Our target is a DUF3224 domain-containing protein from Methylobacterium. The site is a stretch of strands and their connecting loops, mixing prolines and hydrophobic side chains with polar and charged ones. Facing it is an 89-residue minibinder, which makes its contacts through three strands and a loop.

Here is the target: MSTAAAMFLAGASGVLAMPMNGTFTMHYDKQSPQPIAPDHIKIDASGSGMNKSPGQPLDNAKVTITETATLIRGQGPLKGTITFTTPDGTTSSPYTGKVMTDAQGRMTAVGKFKVAKATGAFAGLKGSGSFTTAFSSQTDQVTEWKGNFKPPAAMASSR

And here is the starting binder: MSDEELLEKVKRAADAFEREMVRRGYELAIKVARAKEDEAFVFLQFRKGGRTYFVSLVLRREPGGDSSRLEIITYGNLDESLLKLRLNV

Modelled complex:
Amino acid sequence: MSTAAAMFLAGASGVLAMPMNGTFTMHYDKQSPQPIAPDHIKIDASGSGMNKSPGQPLDNAKVTITETATLIRGQGPLKGTITFTTPDGTTSSPYTGKVMTDAQGRMTAVGKFKVAKATGAFAGLKGSGSFTTAFSSQTDQVTEWKGNFKPPAAMASSR
Amino acid sequence: MSDEELLEKVKRAADAFEREMVRRGYELAIKVARAKEDEAFVFLQFRKGGRTYFVSLVLRREPGGDSSRLEIITYGNLDESLLKLRLNV
């Protein structure tokens, strides 16, 4: 048994950062567009997908979102809430971001999130991070995310 | 001309535009319409090859009330031949 004590000598404390990252696909199963002007649309949407974070606590988590985007000429703010669900618990994070559509028609988003609620094995988890999204079809998108988290005392003290 | 008549005209133009876009391989994602006062429009979103294109067809009542002017507004890199498409209104 190699003790993690050698690694703990380099950074041993009860205040360890827990970086996490992942990639998820998302399918929008409900979209409610509301035209405001010829170049201006508000879209309310919801969807679900699956997260991949190999070797990390949120690997294979189900992802669900509710989201609102307000676009003028294909650009503008988005906001919503994302929930990761595993057999061991959940996290739920509000997010904000900006949708951009470039001259070539590539539609993307970038944004930030912060953990607001967590349950089960994640109870007490705090953290925040960023994401980038590529919209791959009418109803699908792929998101890469990363964040820095503070684990609950139980997770921080486990071996 | 009434708001209903204006809306019906712009919807017919949008249907023709959509048919040509679909024929050219674009997938329709959003199609919504609105009319207010002297203007009616159809907002369209298409996708092709991982790219997104926004188009609005806008029909405005001319001063004097008996005629209307169609405008096609696009955002993104759309084939120029589509901007010259003849649409009856």

Nothing here is measured in a lab: the structures and the effects on binding are all computational predictions. Each variant is built on the best design so far, which we call the current lead, and compared with it. Mutations are always in the binder.

## Variant 1: F54W

We begin on the binder's third strand, where F54 rests against the target's G74, T101 and M107. The mutation is F54W. Against the current lead, our starting design, it likely wins on binding.

The tryptophan keeps those neighbours, reaches the target's L71 and forms a hydrogen bond to T101. A larger ring with an NH donor probably suits this mostly greasy patch with a hydroxyl in it. We carry W54 forward.

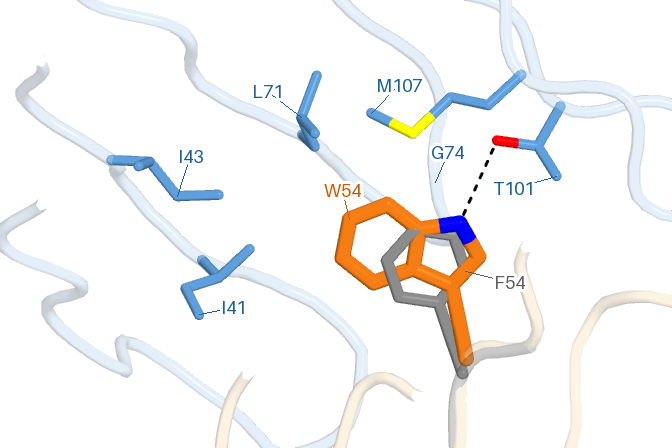
F54W beside target I41, I43, L71, G74, T101 and M107, with the old side chain gray, the new one orange and target residues blue, as in all the close-ups. Here and below, any dashes link polar atoms that lie close in one sampled model; some don't hold up in repeat predictions, and the text doesn't count them.

## Variant 2: N77R

In the binder's loop, N77 lies against the target's A103, and their backbones share a hydrogen bond. The N77R variant's affinity is estimated to be close to that of the current lead.

Arginine gives up the packing but keeps the hydrogen bond, which, being between backbones, presumably needs no particular side chain. N77 stays.

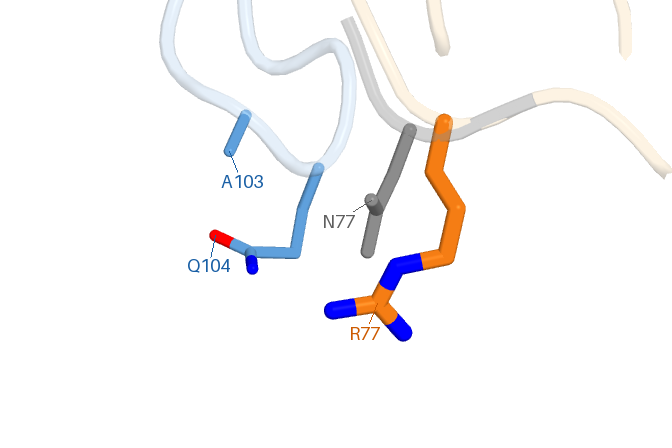
N77R with target A103 and Q104.

## Variant 3: E27A and R47L

On the binder's first strand, E27 only grazes the target's Q138. On the second, R47 runs along target residues F135 to Q138, hydrogen bonding to the backbone of F135 and S136. With E27A and R47L together, the variant seems, by prediction, to bind about as strongly as the current lead.

Alanine makes no lasting contact, and leucine touches only the target's S137 and Q138. The arginine's hydrogen bonds may be worth little overall, though the two mutations could offset each other. We keep neither.

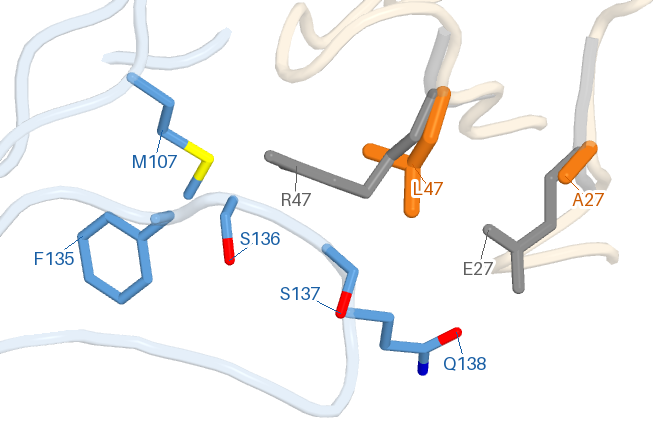
R47L and E27A with target M107 and F135 to Q138.

## Variant 4: V32A

V32, on the binder's first strand, sits against two target prolines, P33 and P35. With V32A included, the binder is expected to track the current lead closely.

Alanine still touches both prolines, so a small nonpolar group may be enough here. Elsewhere, binder R47 picks up a salt bridge to target D140, with no evident net benefit. The lead keeps V32.

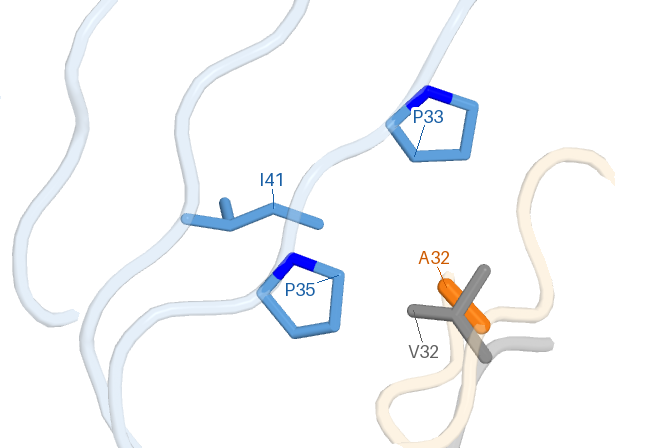
V32A with target P33, P35 and I41.

## Variant 5: R47W

Now take the binder's R47 alone, stretched along target F135 to Q138 and donating hydrogen bonds to the backbone there. Introducing R47W increases the predicted affinity for the target.

Tryptophan loses those bonds, but covers the same stretch and adds the target's M107. Binder I30 also settles against target I41 and I43. Since the smaller leucine brought no gain in its paired test, the likely advantage is a broad, flat surface, beyond mere greasiness. W47 joins the lead.

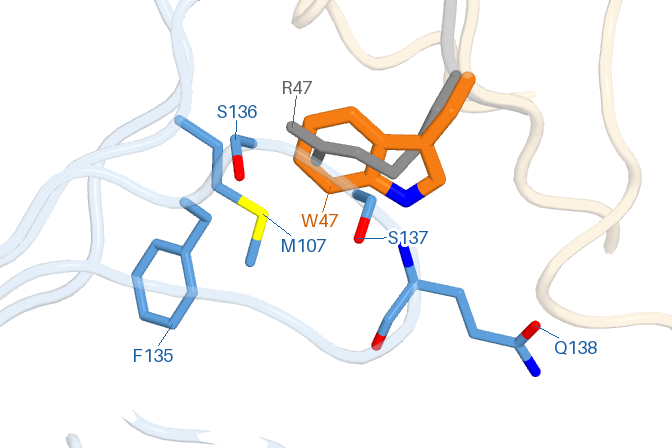
R47W with target M107 and F135 to Q138.

## Variant 6: R34H

On the first strand, the binder's R34 leans on target P35 and hydrogen bonds to the backbone of P35 and I36. Against the current lead, R34H likely ties on binding.

Histidine retains the contact with the proline and drops the hydrogen bonds. Perhaps water satisfies those backbone groups about as well as arginine does. We stay with R34.

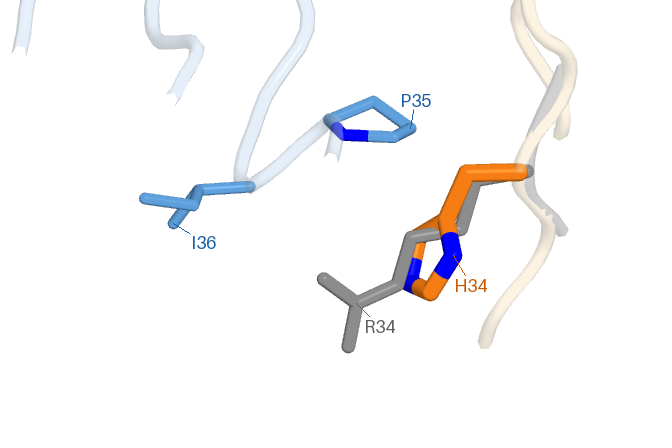
R34H with target P35 and I36.

## Variant 7: E39F and G76Q

The binder's E39, on the second strand, just brushes target P38, while G76, in the loop, hardly meets target A103. The affinity of the variant with E39F and G76Q is estimated to be higher than that of the current lead.

Phenylalanine now lies against P38, and glutamine against the target's T101 and A103, although binder R34 and N77 each lose a hydrogen bond. Aromatic rings pair well with proline, and glutamine can fill space that glycine leaves empty. Either or both could explain the gain, and both go forward.

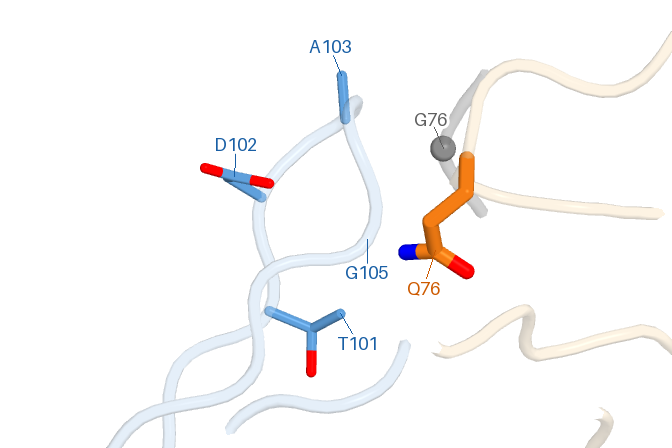
G76Q with target T101, D102, A103 and G105.

## Variant 8: I30E

I30, on the binder's first strand, nestles among the target's P33, I41 and I43. In the model, the I30E variant seems to bind less strongly than the current lead.

Glutamate holds on to P33 alone, and binder F43 slips away from target P38, D39 and H40, toward P35. The probable trouble is a charge, which needs water or a polar partner, placed beside a hydrophobic patch. We keep I30.

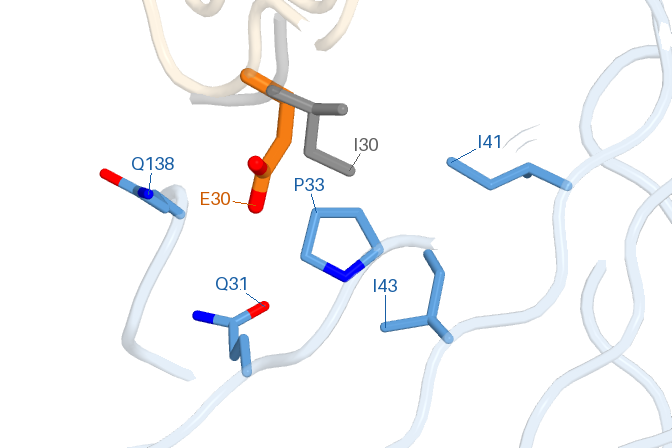
I30E with target Q31, P33, I41, I43 and Q138.

## Variant 9: F39V and N77R

The binder's F39 covers target P38, and N77 has its backbone bond to target A103. With F39V and N77R included, the binder is predicted to keep pace with the current lead.

Valine has no stable hold on the target, arginine preserves the backbone bond, and binder R34 regains its bond to target I36. This hints that the ring at 39 is dispensable and that Q76 may matter more, but no variant tests G76Q alone. The lead is unchanged.

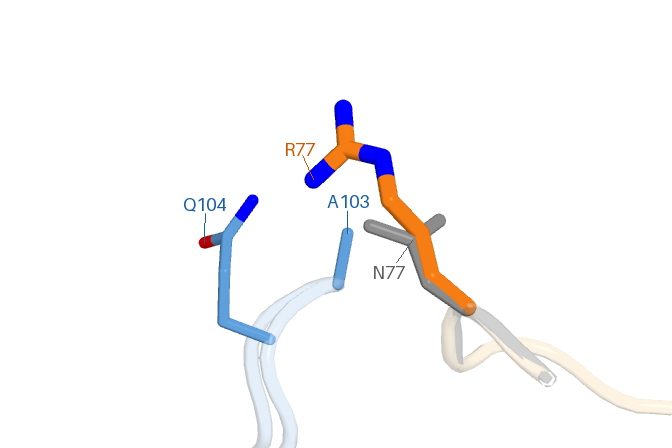
N77R with target A103 and Q104.

## Variant 10: L28F and N77Q

L28, on the binder's first strand, only skims target Q138, and N77 is again bonded through its backbone to target A103. Introducing L28F and N77Q leaves the predicted affinity essentially unchanged.

Phenylalanine gets no better grip than leucine, and glutamine keeps the backbone bond. Binder I30 also loses touch with target I41 and I43, which suggests that I30E suffered from more than losing those contacts. Neither mutation is adopted.

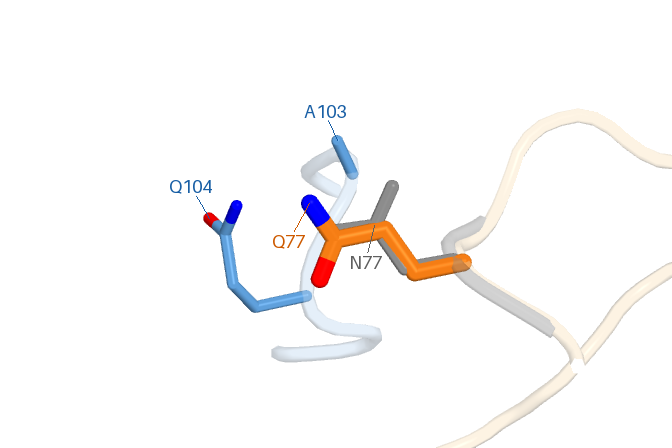
N77Q with target A103 and Q104.

## Variant 11: Y53I and Y75W

The binder's Y53, on the third strand, makes glancing contact with target Q104, and Y75, in the loop, rests on target R73. Against the current lead, Y53I with Y75W likely ties on binding.

Isoleucine finds no steady partner, while tryptophan spans the target's R73 and D39. A bigger ring may have little to gain on these charged loop residues. Both tyrosines remain.

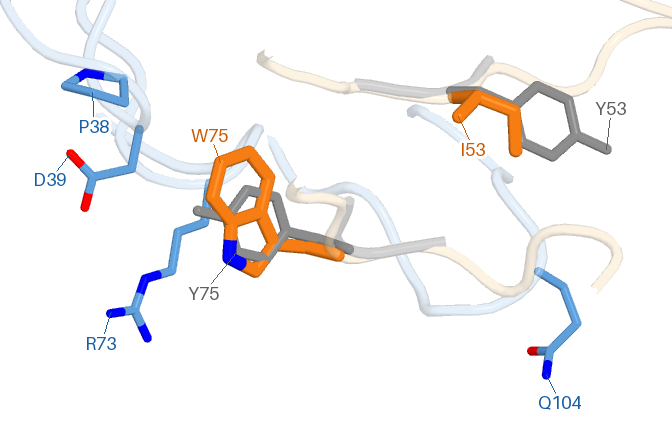
Y75W and Y53I with target P38, D39, R73 and Q104.

## Variant 12: F41M

On the second strand, the binder's F41 lies across target P35, A37 and P38. The F41M variant's affinity is estimated to be lower than that of the current lead.

Methionine touches the same residues, so its partners alone do not explain the drop. A rigid, flat ring may fit the prolines better than a flexible chain. Nearby packing shifts too: binder I30 loses target I41, binder F43 loses target H40, and binder W54 gains target I43. F41 stays.

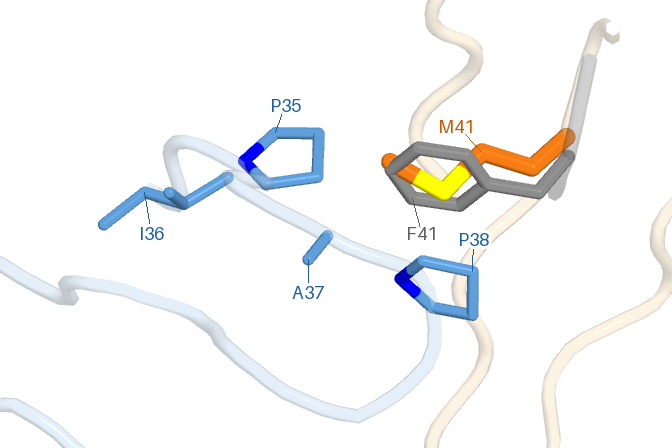
F41M with target P35, I36, A37 and P38.

## Variant 13: G49D

G49 sits in a binder loop and has no lasting contact with the target. The G49D variant appears, computationally, to bind about as strongly as the current lead.

Aspartate makes no steady contact either, so its charge probably just faces water. We leave the glycine in place.

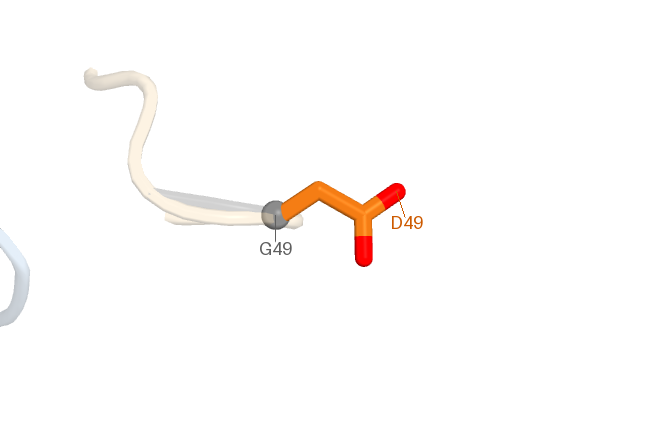
G49D, with no target residue near enough to be drawn.

## Variant 14: F43L

F43, on the binder's second strand, touches target P38, D39, H40 and I41. With F43L included, the binder is expected to stay roughly level with the current lead.

Leucine retains only the target's I41. Binder W54 also gains that residue, while losing target M107 and its hydrogen bond to T101. The contacts do not readily explain a tie, though repacking around the isoleucine might compensate. We keep F43.

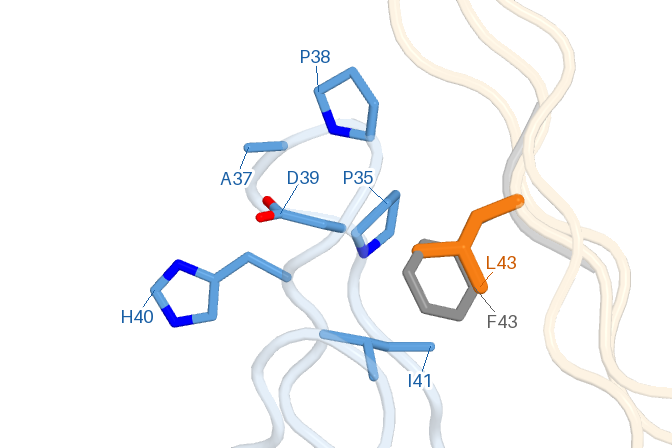
F43L with target P35 and A37 to I41.

## Variant 15: A29G

The binder's A29, on the first strand, sits against target Q138 and hydrogen bonds to it through its own backbone. Introducing A29G leaves the computed affinity about where it was.

Glycine scarcely touches Q138, but binder I30 now packs against that glutamine and W47 hydrogen bonds to it. These neighbours may make up the loss. A29 remains.

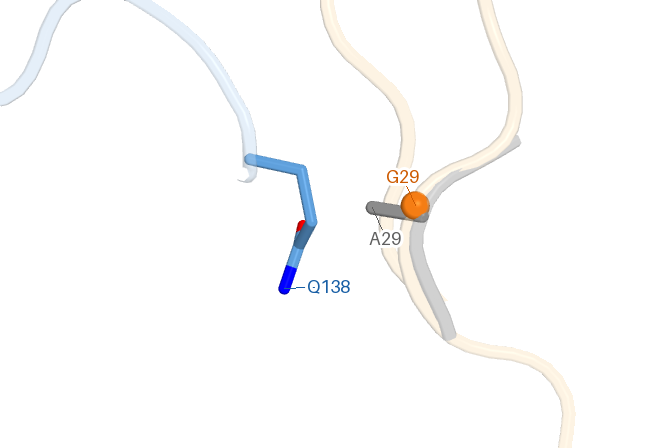
A29G with target Q138.

## Variant 16: Q76E

In the binder's loop, Q76 rests on target T101 and A103. Against the current lead, Q76E likely ties on binding.

Glutamate keeps both contacts and adds the target's G105. The two side chains are nearly the same shape, so filling the space may matter more here than charge. The lead retains Q76.

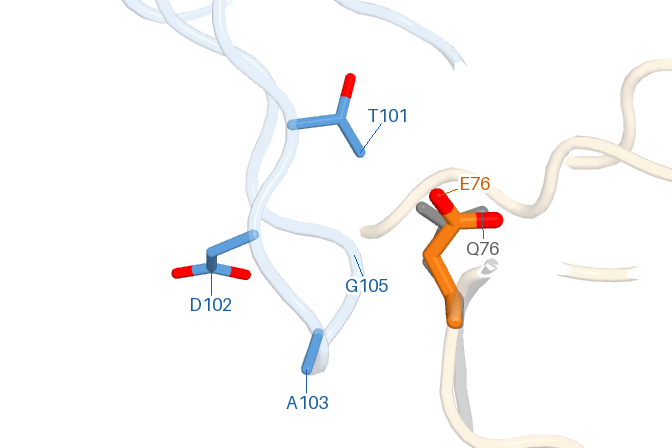
Q76E with target T101, D102, A103 and G105.

## What this target wants

The best design overall is variant 7, carrying F54W, R47W, E39F and G76Q. It is predicted to bind far better than the starting design, and its interface is modelled with confidence.

Here is its sequence: MSDEELLEKVKRAADAFEREMVRRGYELAIKVARAKEDFAFVFLQFWKGGRTYWVSLVLRREPGGDSSRLEIITYQNLDESLLKLRLNV

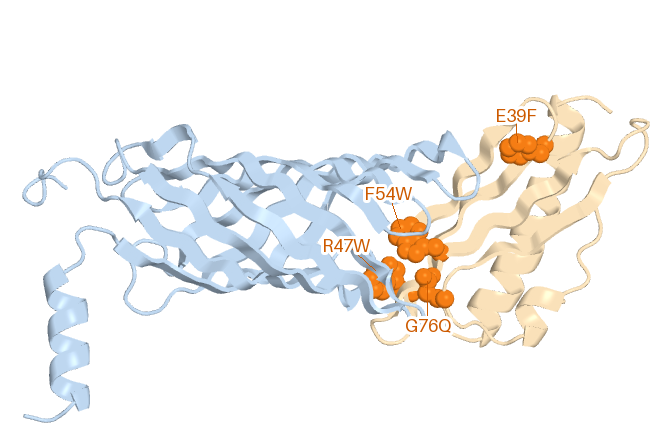
The whole final complex, with the target pale blue, the binder pale orange and the side chains that differ from the start as orange spheres.

The predictions favor broad aromatic side chains at three binder positions: tryptophan at 54, against target L71, T101 and M107; tryptophan at 47, along target M107 and F135 to Q138; and phenylalanine at 41, across target P35, A37 and P38. They also favor a hydrophobic residue at binder position 30, near target P33, I41 and I43. Phenylalanine at 39 and glutamine at 76 help as a pair, though 39 appears to tolerate valine and 76 accepts glutamate.

Backbone hydrogen bonds from binder T52 and N77 to target G105 and A103 complete the picture, with the side chain at 77 apparently free to vary. Binder positions 29, 32, 34, 43 and 49 each tolerate the substitution tried, and extra bulk at 28 or 75 shows no benefit in paired tests. What the predictions warn against is a negative charge at binder position 30, and trading the ring at binder position 41 for a flexible chain.